# Sequence Changes at a Nanobody Interface with a *Tsuneonella* Carrier Domain

## Sequences and site

The target is a carrier domain-containing protein from *Tsuneonella*; the sequence shown may be one domain of it. The binder is a nanobody of 126 residues. Residues are numbered sequentially along each chain as shown.

Target sequence: MLESVGLGGDGDEAIAIENAFARFGVDVPIEDAPKWVTVGDVWSSLCRIVPRAPDQPDAFLRFCTALACESSVDPRLVDQDSRLLV

Starting binder sequence: QVQLVESGGGLVQPGGSLRLSCAASGSDFSSYYSGWYRQAPGKQRELVAHIYLGRFITYADSVKGRFTISRDNAKNTVYLQMNSLKPEDTAVYYCNEKHGKVENGYLKTSGTYDSWGQGTQVTVSS

Structures and binding outcomes alike are computed, read from modelled complexes and not measured at the bench.

The target site combines helical residues, including Glu13, Ala14, Ile17, Glu18, Ile30, Ala33 and Pro34, with loop residues such as Asp12, Asp27, Val28, Pro29, Trp36, Leu84 and Leu85. Greasy patches therefore sit beside several acids.

In the starting model, the binder's CDR2 covers the helices. Tyr52 contacts Glu13, Ala14 and Ile17 and hydrogen-bonds to Glu18 and the backbone of Ala14, while Phe56 lies against Glu13, Ile17, Trp36, Leu84 and Leu85. CDR3 runs along the loop from Asp27 to Ile30, where Gly105 and Leu107 form backbone-to-backbone hydrogen bonds with Ile30 and Val28. In each round, substitutions are made in the current reference, which at first is the starting design.

## Round 1: L53Y/N104D

Leu53, in the binder's CDR2, packs against target Ile30 and Ala33. Asn104, in CDR3, has no steady target contact. According to the structural model, L53Y/N104D decreases predicted binding to the target, and the reference stands. The model gives no dependable placement for either new residue. Tyrosine's extra bulk and polarity may suit the small apolar contact at 53 poorly, but the pair is not separated.

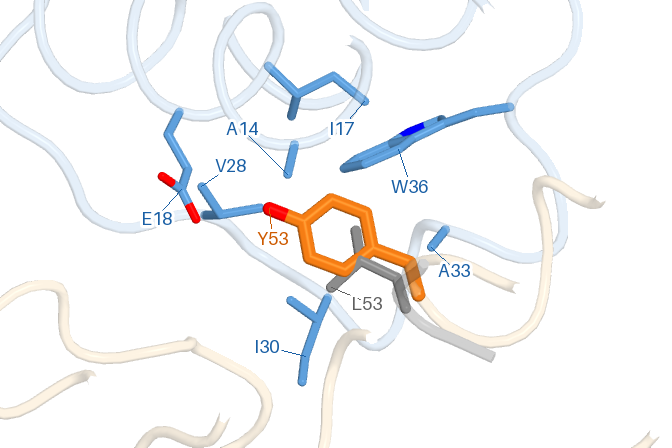
Close-up of L53Y, with the old side chain in gray, the new one in orange and target residues including Ile30 and Ala33 in blue. The close-ups each come from a single predicted structure, whose polar contacts are dashed; the text goes by what most predictions agree on, which may be fewer bonds.

## Round 2: Y106R/T109Y

Both positions are in CDR3. Tyr106 packs on target Asp27, Pro29 and Ile49; Thr109 hydrogen-bonds to Asp27 through its own backbone. Y106R/T109Y is a large predicted regression from the reference, which is kept. Neither new side chain is placed reliably. Arginine could in principle attract Asp27, but it gives up the aromatic ring that contacts Pro29 and Ile49, a plausible part of the loss.

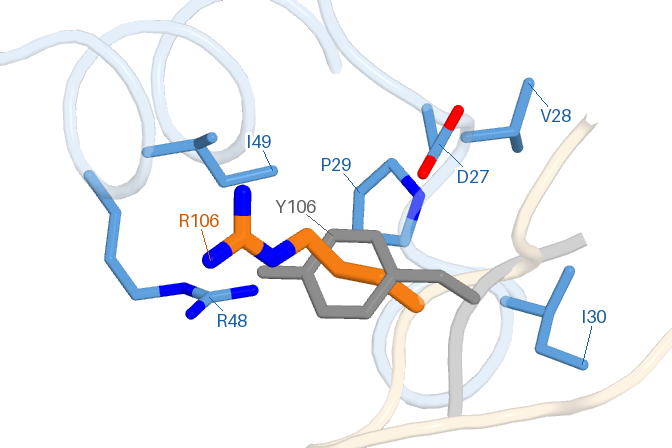
Close-up of Y106R, with target residues including Asp27, Pro29 and Ile49.

## Round 3: V102I/N104D/Y113I

Three CDR3 residues change. Val102 packs on target Ile30, whereas Asn104 and Tyr113 make no steady contact. The V102I/N104D/Y113I change seems to do nothing to predicted binding, and the reference is unchanged. Ile102 still packs on Ile30, positions 104 and 113 remain without steady contacts, and Tyr52 gains packing on Glu18. The near-neutral result fits a conservative apolar swap beside two changes away from the contacts.

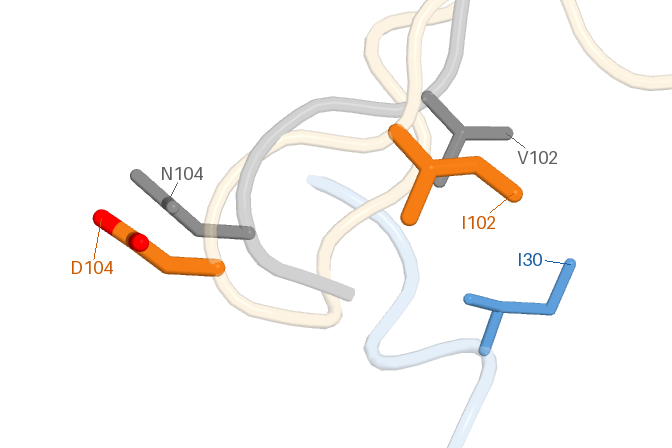
Close-up of V102I and N104D, with target residue Ile30.

## Round 4: L53F/R55F

Both positions are in CDR2. Leu53 packs on target Ile30 and Ala33; Arg55 packs on Ala33 and Pro34, and its side chain hydrogen-bonds to the backbone of Pro34. According to the structural model, L53F/R55F decreases predicted binding, so the reference stays. No trustworthy contacts can be read for either phenylalanine. Two bulky rings may be too much for this small surface, though the model cannot say which matters more.

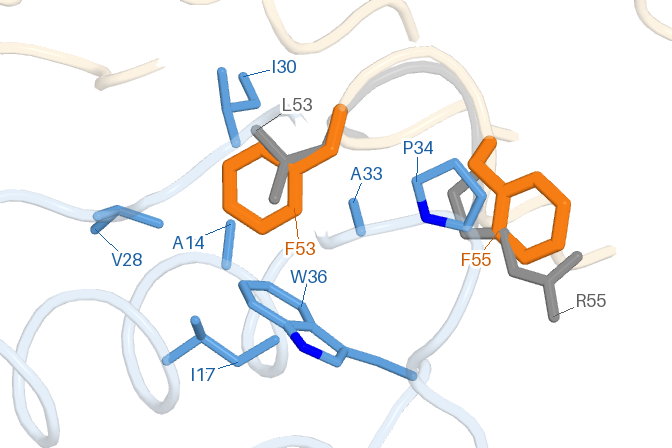
Close-up of L53F and R55F, with target residues including Ile30, Ala33 and Pro34.

## Round 5: R55V/V102I

Arg55 again starts from its packing on target Ala33 and Pro34 and its hydrogen bond to the Pro34 backbone; Val102 starts from its contact with Ile30. R55V/V102I is a predicted improvement on the reference, and both substitutions are carried forward. Val55 keeps the packing but loses the hydrogen bond, while Ile102 keeps its contact. A compact apolar side chain probably suits Ala33 and Pro34 better than a charged one. V102I made no visible difference in its earlier combination, but the two effects are not isolated here.

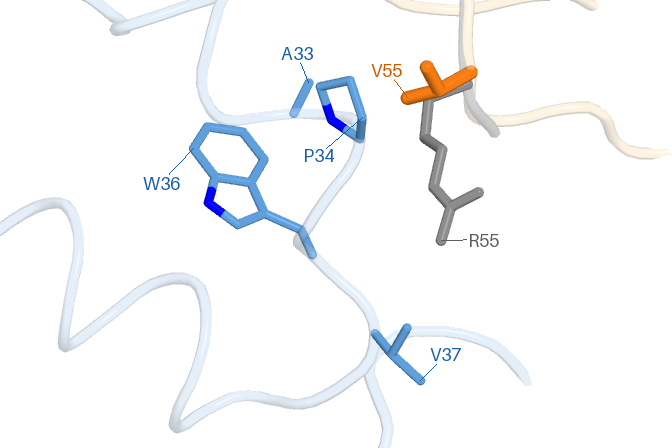
Close-up of R55V, with target residues including Ala33 and Pro34.

## Round 6: D114E

Asp114, in CDR3, has no steady contact with the target. The D114E change seems to do nothing to predicted binding, and the reference is retained. Glu114 makes no steady contact either. The substitution keeps the negative charge and lies away from the modelled contacts, which fits the flat result.

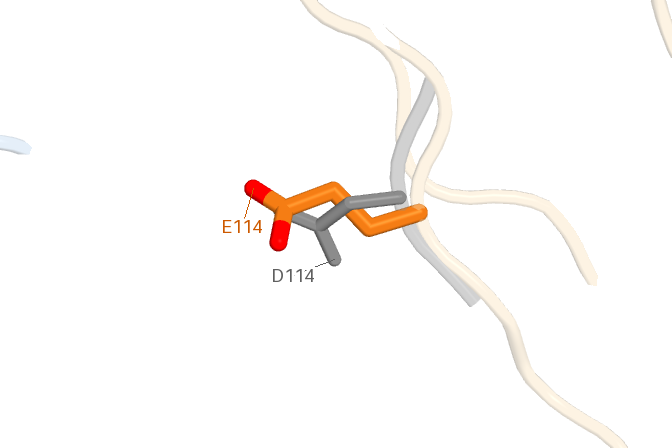
Close-up of D114E, with no target residue near enough to be drawn.

## Round 7: K98R/K108S/S110R

All three positions are in CDR3. Lys98 and Ser110 have no steady target contact, while Lys108 packs on target Asp27 and forms a salt bridge with it. According to the structural model, K98R/K108S/S110R increases predicted binding, and all three substitutions enter the reference. Arg98 now forms a salt bridge with Asp12, Ser108 makes only marginal contact with Asp27, and Arg110 makes no steady contact. The new charge pair at Asp12 may offset the one lost at Asp27, although this round does not apportion the gain.

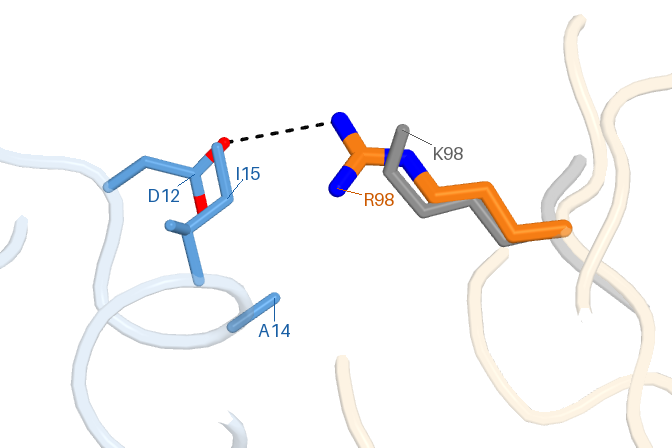
Close-up of K98R, with target residues Asp12, Ala14 and Ile15.

## Round 8: V55P/S108D

Val55 packs on target Ala33 and Pro34, and Ser108 lies at the edge of Asp27. V55P/S108D is a predicted regression from the reference, and neither substitution is kept. Pro55 retains the same packing, but Asp108 brings a second negative charge close to Asp27. Repulsion between like charges is a likely contributor, without ruling out a cost from proline.

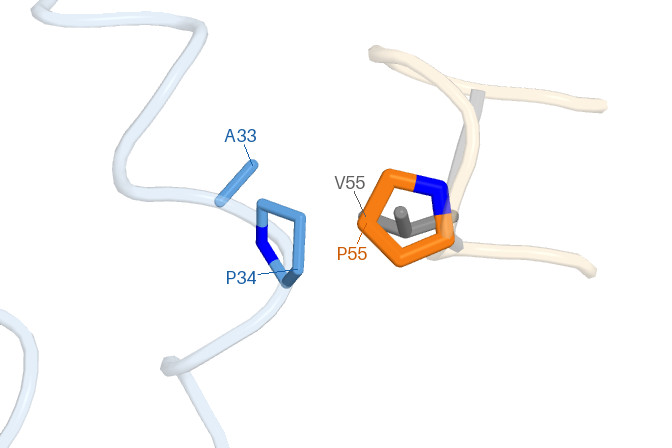
Close-up of V55P, with target residues Ala33 and Pro34.

## Round 9: L53M/F56K/T58V

Three CDR2 residues change. Leu53 packs on target Ile30 and Ala33; Phe56 covers Glu13, Ile17, Trp36, Leu84 and Leu85; Thr58 packs on Gly8 and hydrogen-bonds to Glu13. The L53M/F56K/T58V change seems to hurt predicted binding, and the reference stands.

Met53 adds contact with Val28. Lys56 forms a salt bridge with Glu13, packs on Ala33 and hydrogen-bonds to the Trp36 backbone, while Val58 packs on Leu85. Tyr32 gains a hydrogen bond to Glu18, and Leu107 gains packing on Glu18 and Ile30. Tyr52, however, loses its hydrogen bonds to Glu18 and the Ala14 backbone, along with its packing on Glu18. Those lost polar contacts may outweigh the gains.

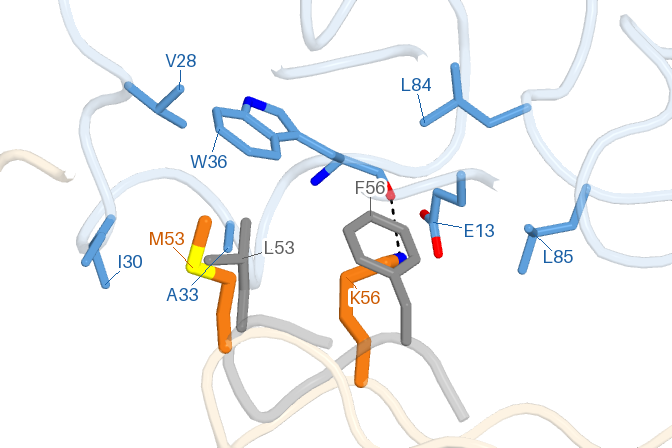
Close-up of F56K and L53M, with target residues including Glu13, Ala33, Trp36 and Leu85.

## Round 10: Y32L

Tyr32, in CDR1, packs on target Glu18. According to the structural model, Y32L sharply decreases predicted binding, so the reference is kept. Leu32 has no dependable placement. Leucine lacks tyrosine's ring and hydroxyl group, and a purely aliphatic side chain is probably a poorer partner for the charged Glu18.

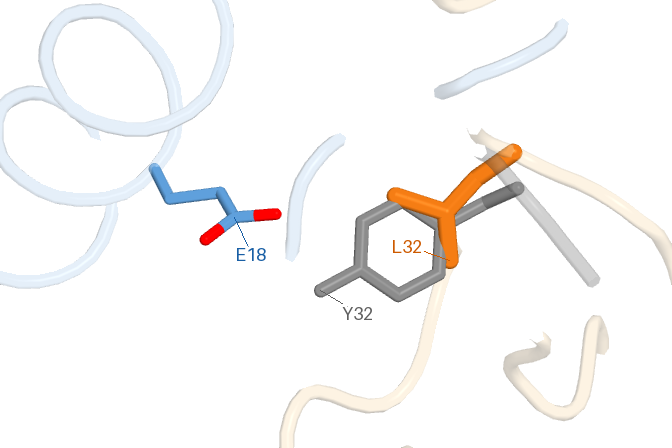
Close-up of Y32L, with target residue Glu18.

## Round 11: Y106Q/T109N

Tyr106 packs on target Asp27, Pro29 and Ile49, while Thr109 packs on Ala22. Y106Q/T109N is a large predicted regression from the reference, which does not change. Gln106 makes only marginal contacts along Asp27 to Ile30 and with Ile49, and Asn109 merely grazes Asp27. Gly105 gains a backbone-to-backbone hydrogen bond with Glu31, but the salt bridge between Arg98 and Asp12 disappears. Loss of the aromatic surface at 106 is a reasonable partial explanation.

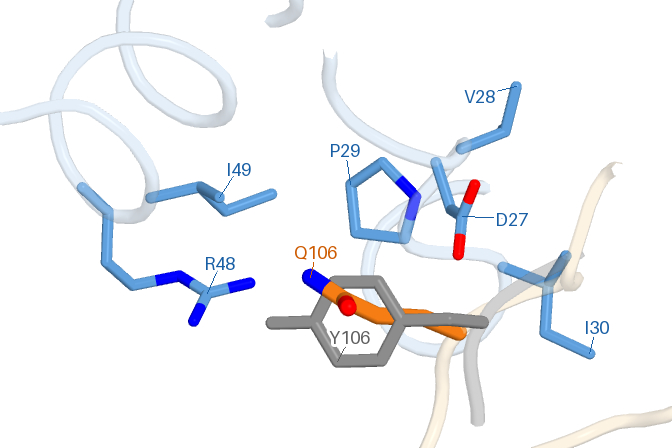
Close-up of Y106Q, with target residues including Asp27, Pro29 and Ile49.

## Round 12: L107F

Leu107, in CDR3, pairs with target Val28 through a backbone-to-backbone hydrogen bond. The L107F change seems to hurt predicted binding badly, and the reference remains in place. Phe107 is not placed with confidence. Since the recorded bond involves only backbone, the side chain's larger size may be what disturbs this stretch, but the contacts do not settle the cause.

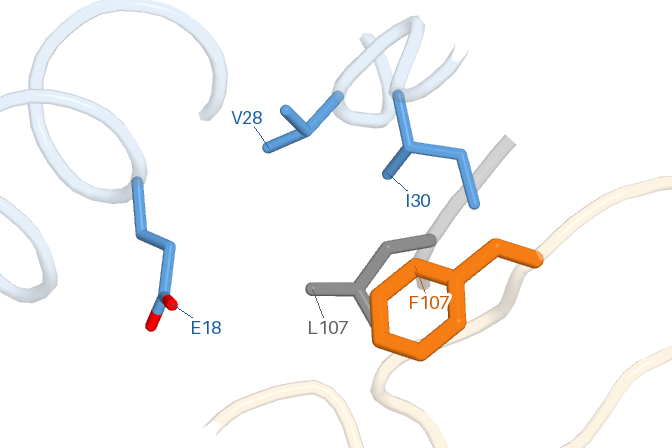
Close-up of L107F laid onto the earlier design's pose, with target residues Glu18, Val28 and Ile30.

## Round 13: F56R

Phe56, in CDR2, packs on target Glu13, Ile17, Trp36, Leu84 and Leu85. According to the structural model, F56R increases predicted binding, and it joins the reference. Arg56 gives up Ile17 and both leucines, but forms a salt bridge with Glu13, hydrogen-bonds to the backbones of Ala33 and Trp36, and packs on all three residues. Tyr32 gains a hydrogen bond to Glu18 and Leu107 gains packing on Glu18 and Ile30, while Thr58 loses its hydrogen bond to Glu13. Arginine's positive charge and hydrogen-bonding capacity likely repay the lost greasy contact.

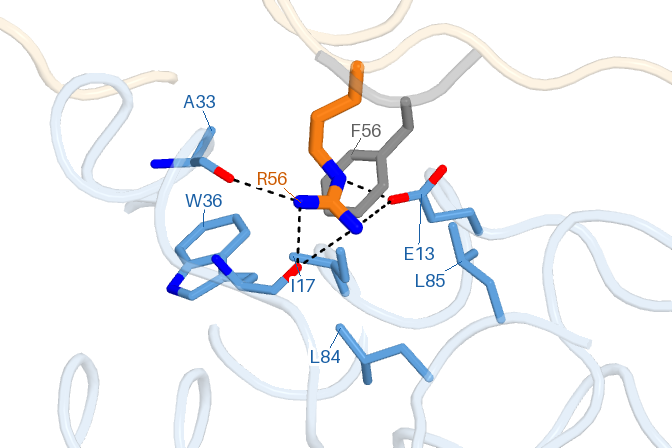
Close-up of F56R, with target residues including Glu13, Ala33, Trp36 and Leu85.

## Round 14: R98I

Arg98, in CDR3, forms a salt bridge with target Asp12. R98I is a large predicted regression from the reference, and arginine stays. Ile98 has no reliable placement. An uncharged side chain cannot replace the salt bridge, the simplest explanation for the loss.

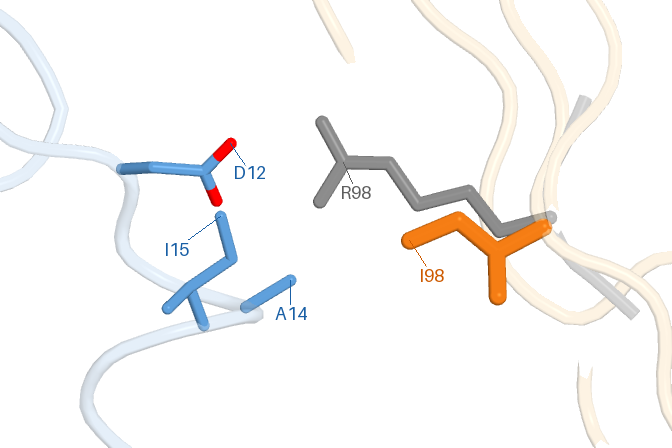
Close-up of R98I laid onto the earlier design's pose, with target residues Asp12, Ala14 and Ile15.

## Round 15: Y32K/Y52I

Tyr32 packs on and hydrogen-bonds to target Glu18. Tyr52, in CDR2, packs on Glu13, Ala14, Ile17 and Glu18, and hydrogen-bonds to Glu18 and the Ala14 backbone. The Y32K/Y52I change seems to hurt predicted binding severely, and neither substitution is kept. No contacts can be read securely for either new residue. Isoleucine's side chain cannot form Tyr52's hydrogen bonds, a probable contributor, but the two changes are not separated.

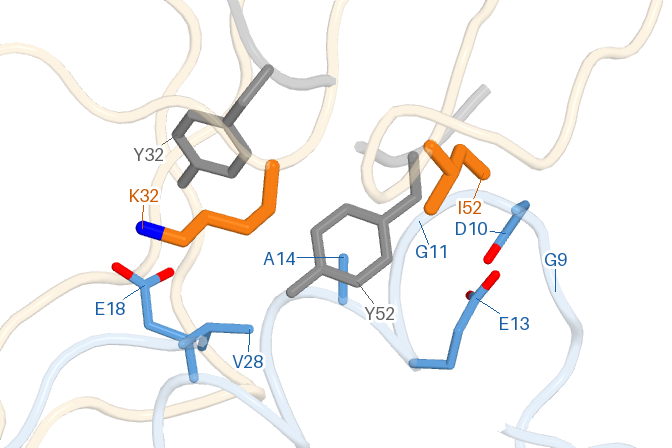
Close-up of Y52I and Y32K, with target residues including Glu13, Ala14 and Glu18.

## Round 16: R56F/S108K

This pair restores the starting residues at both positions. Arg56 has its salt bridge to target Glu13 and hydrogen bonds to the Ala33 and Trp36 backbones; Ser108 only skims Asp27. According to the structural model, R56F/S108K decreases predicted binding, so the reference stands.

Phe56 regains Ile17, Leu84 and Leu85, and Lys108 recovers its salt bridge with Asp27. Thr58 hydrogen-bonds to Glu13, and Thr109 exchanges Ala22 for contact with Asp27. Tyr32 loses its hydrogen bond to Glu18, and Leu107 its packing on Ile30. Losing arginine's polar contacts probably matters, though lysine's share is unknown.

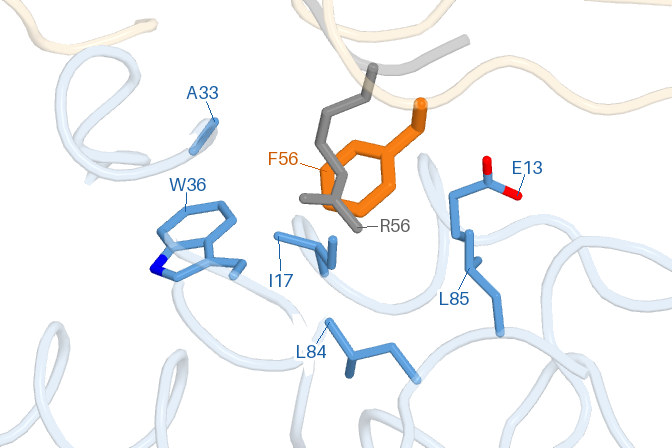
Close-up of R56F, with target residues including Glu13, Ile17, Trp36 and Leu84.

## Round 17: Y106I

Tyr106 packs on target Asp27, Pro29 and Ile49. Y106I is a predicted regression from the reference, and tyrosine is retained. Ile106 still touches Asp27 and Pro29 but no longer Ile49. Thr109 gains a hydrogen bond to Asp27, while Leu107 loses its packing on Glu18. A smaller side chain without a ring probably covers this loop less fully.

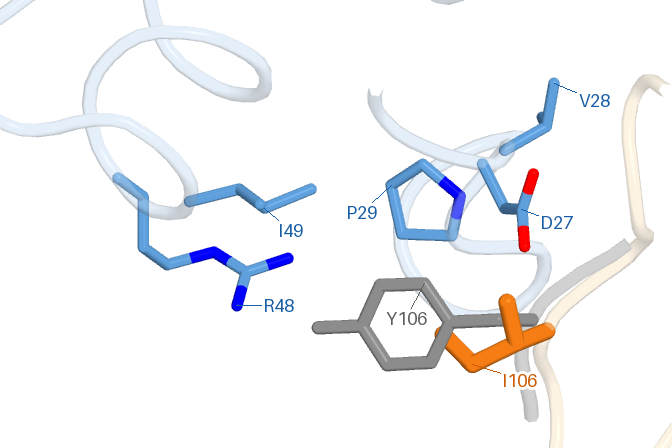
Close-up of Y106I, with target residues including Asp27, Pro29 and Ile49.

## Round 18: Y52G/Y106Q

Tyr52 brings its packing on target Glu13, Ala14, Ile17 and Glu18 and its hydrogen bonds to Glu18 and the Ala14 backbone; Tyr106 brings its packing on Asp27, Pro29 and Ile49. The Y52G/Y106Q change seems to do great harm to predicted binding, and the reference is unchanged. Neither replacement has a dependable placement. Removing two aromatic side chains at once plausibly strips away much of the contact surface, but their shares cannot be divided.

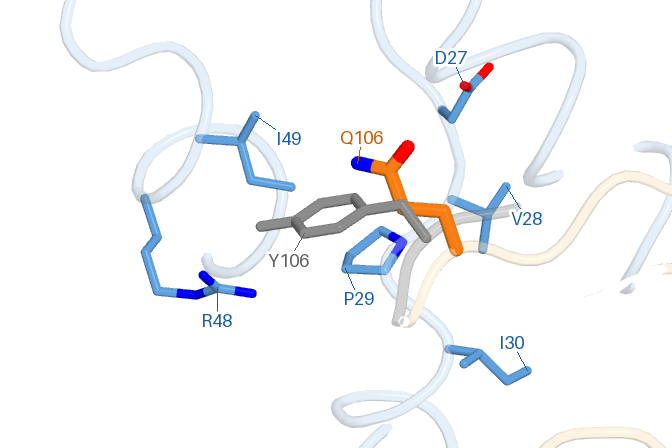
Close-up of Y106Q, with target residues including Asp27, Pro29 and Ile49.

## Round 19: R56A/G105I

Arg56 holds target Glu13 through a salt bridge and hydrogen-bonds to the Ala33 and Trp36 backbones. Gly105, in CDR3, shares a backbone-to-backbone hydrogen bond with Ile30. According to the structural model, R56A/G105I greatly decreases predicted binding, and the reference is kept. Both new residues lack a confident placement. Alanine cannot supply arginine's charge, and added bulk at 105 may also interfere; the round does not separate them.

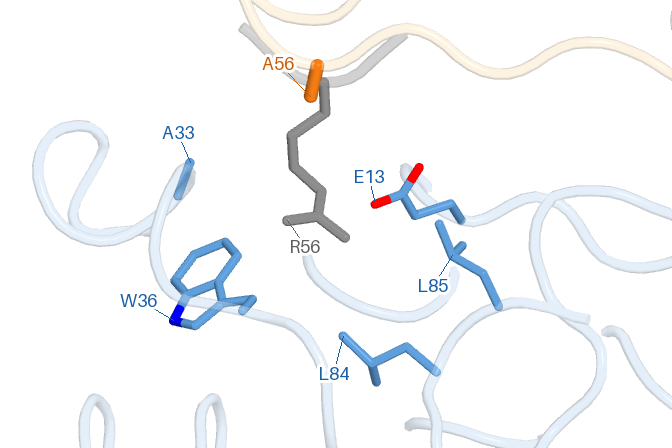
Close-up of R56A laid onto the earlier design's pose, with target residues including Glu13, Ala33 and Trp36.

## Final design

The overall best design is the reference established with F56R. It carries R55V, F56R, K98R, V102I, K108S and S110R, and its predicted binding is far better than that of the starting design.

Final binder sequence: QVQLVESGGGLVQPGGSLRLSCAASGSDFSSYYSGWYRQAPGKQRELVAHIYLGVRITYADSVKGRFTISRDNAKNTVYLQMNSLKPEDTAVYYCNERHGKIENGYLSTRGTYDSWGQGTQVTVSS

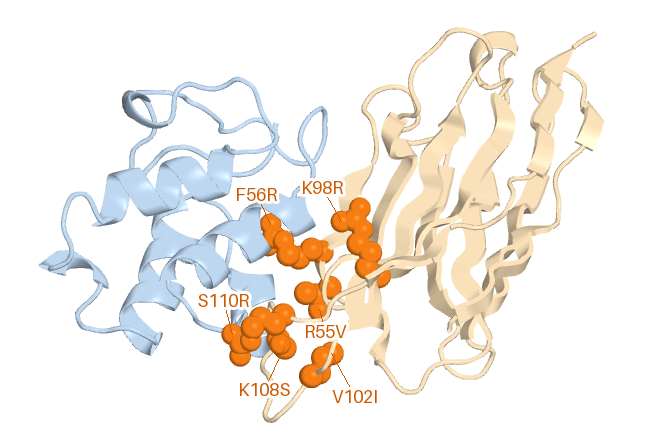
The whole final complex, with the target in pale blue, the binder in pale orange and the side chains that differ from the start as orange spheres.

## What this target wants from a binder

The predictions favor matching each acid with a suitable partner while keeping the greasy contacts compact. Position 98 favors arginine, facing target Asp12: replacing it alone with isoleucine is very costly. Position 56 also favors arginine, which reaches Glu13 and the Ala33 and Trp36 backbones. Phenylalanine is weaker there when changed alone, while lysine and alanine appear only in losing combinations.

Tyrosines carry much of the remaining interface. Tyr32 meets Glu18, and leucine fails there on its own. Tyr106 covers Asp27, Pro29 and Ile49; isoleucine alone is worse, and arginine and glutamine fare badly in combinations. Tyr52 looks equally important from its contacts, but its replacements were never tested alone.

Near Ile30, Ala33 and Pro34, modest apolar side chains look suitable. Leu53 outlasts tyrosine, phenylalanine and methionine, though each came with other changes. Val55 and Ile102 arrived together in a better design, so their separate value remains open. Leu107 should stay, since phenylalanine alone is strongly disfavored, and keeping Gly105 is prudent because its only replacement came with the loss of Arg56.

Near Asp27, a negative charge at position 108 is best avoided on chemical grounds. Serine is present in the best design, but lysine's salt bridge there does not ensure a better prediction. Positions without steady contacts, such as 104, 113 and 114, offer no demonstrated gain. The broader lesson is to judge a substitution by the whole interface: a new contact can come at the expense of better ones nearby.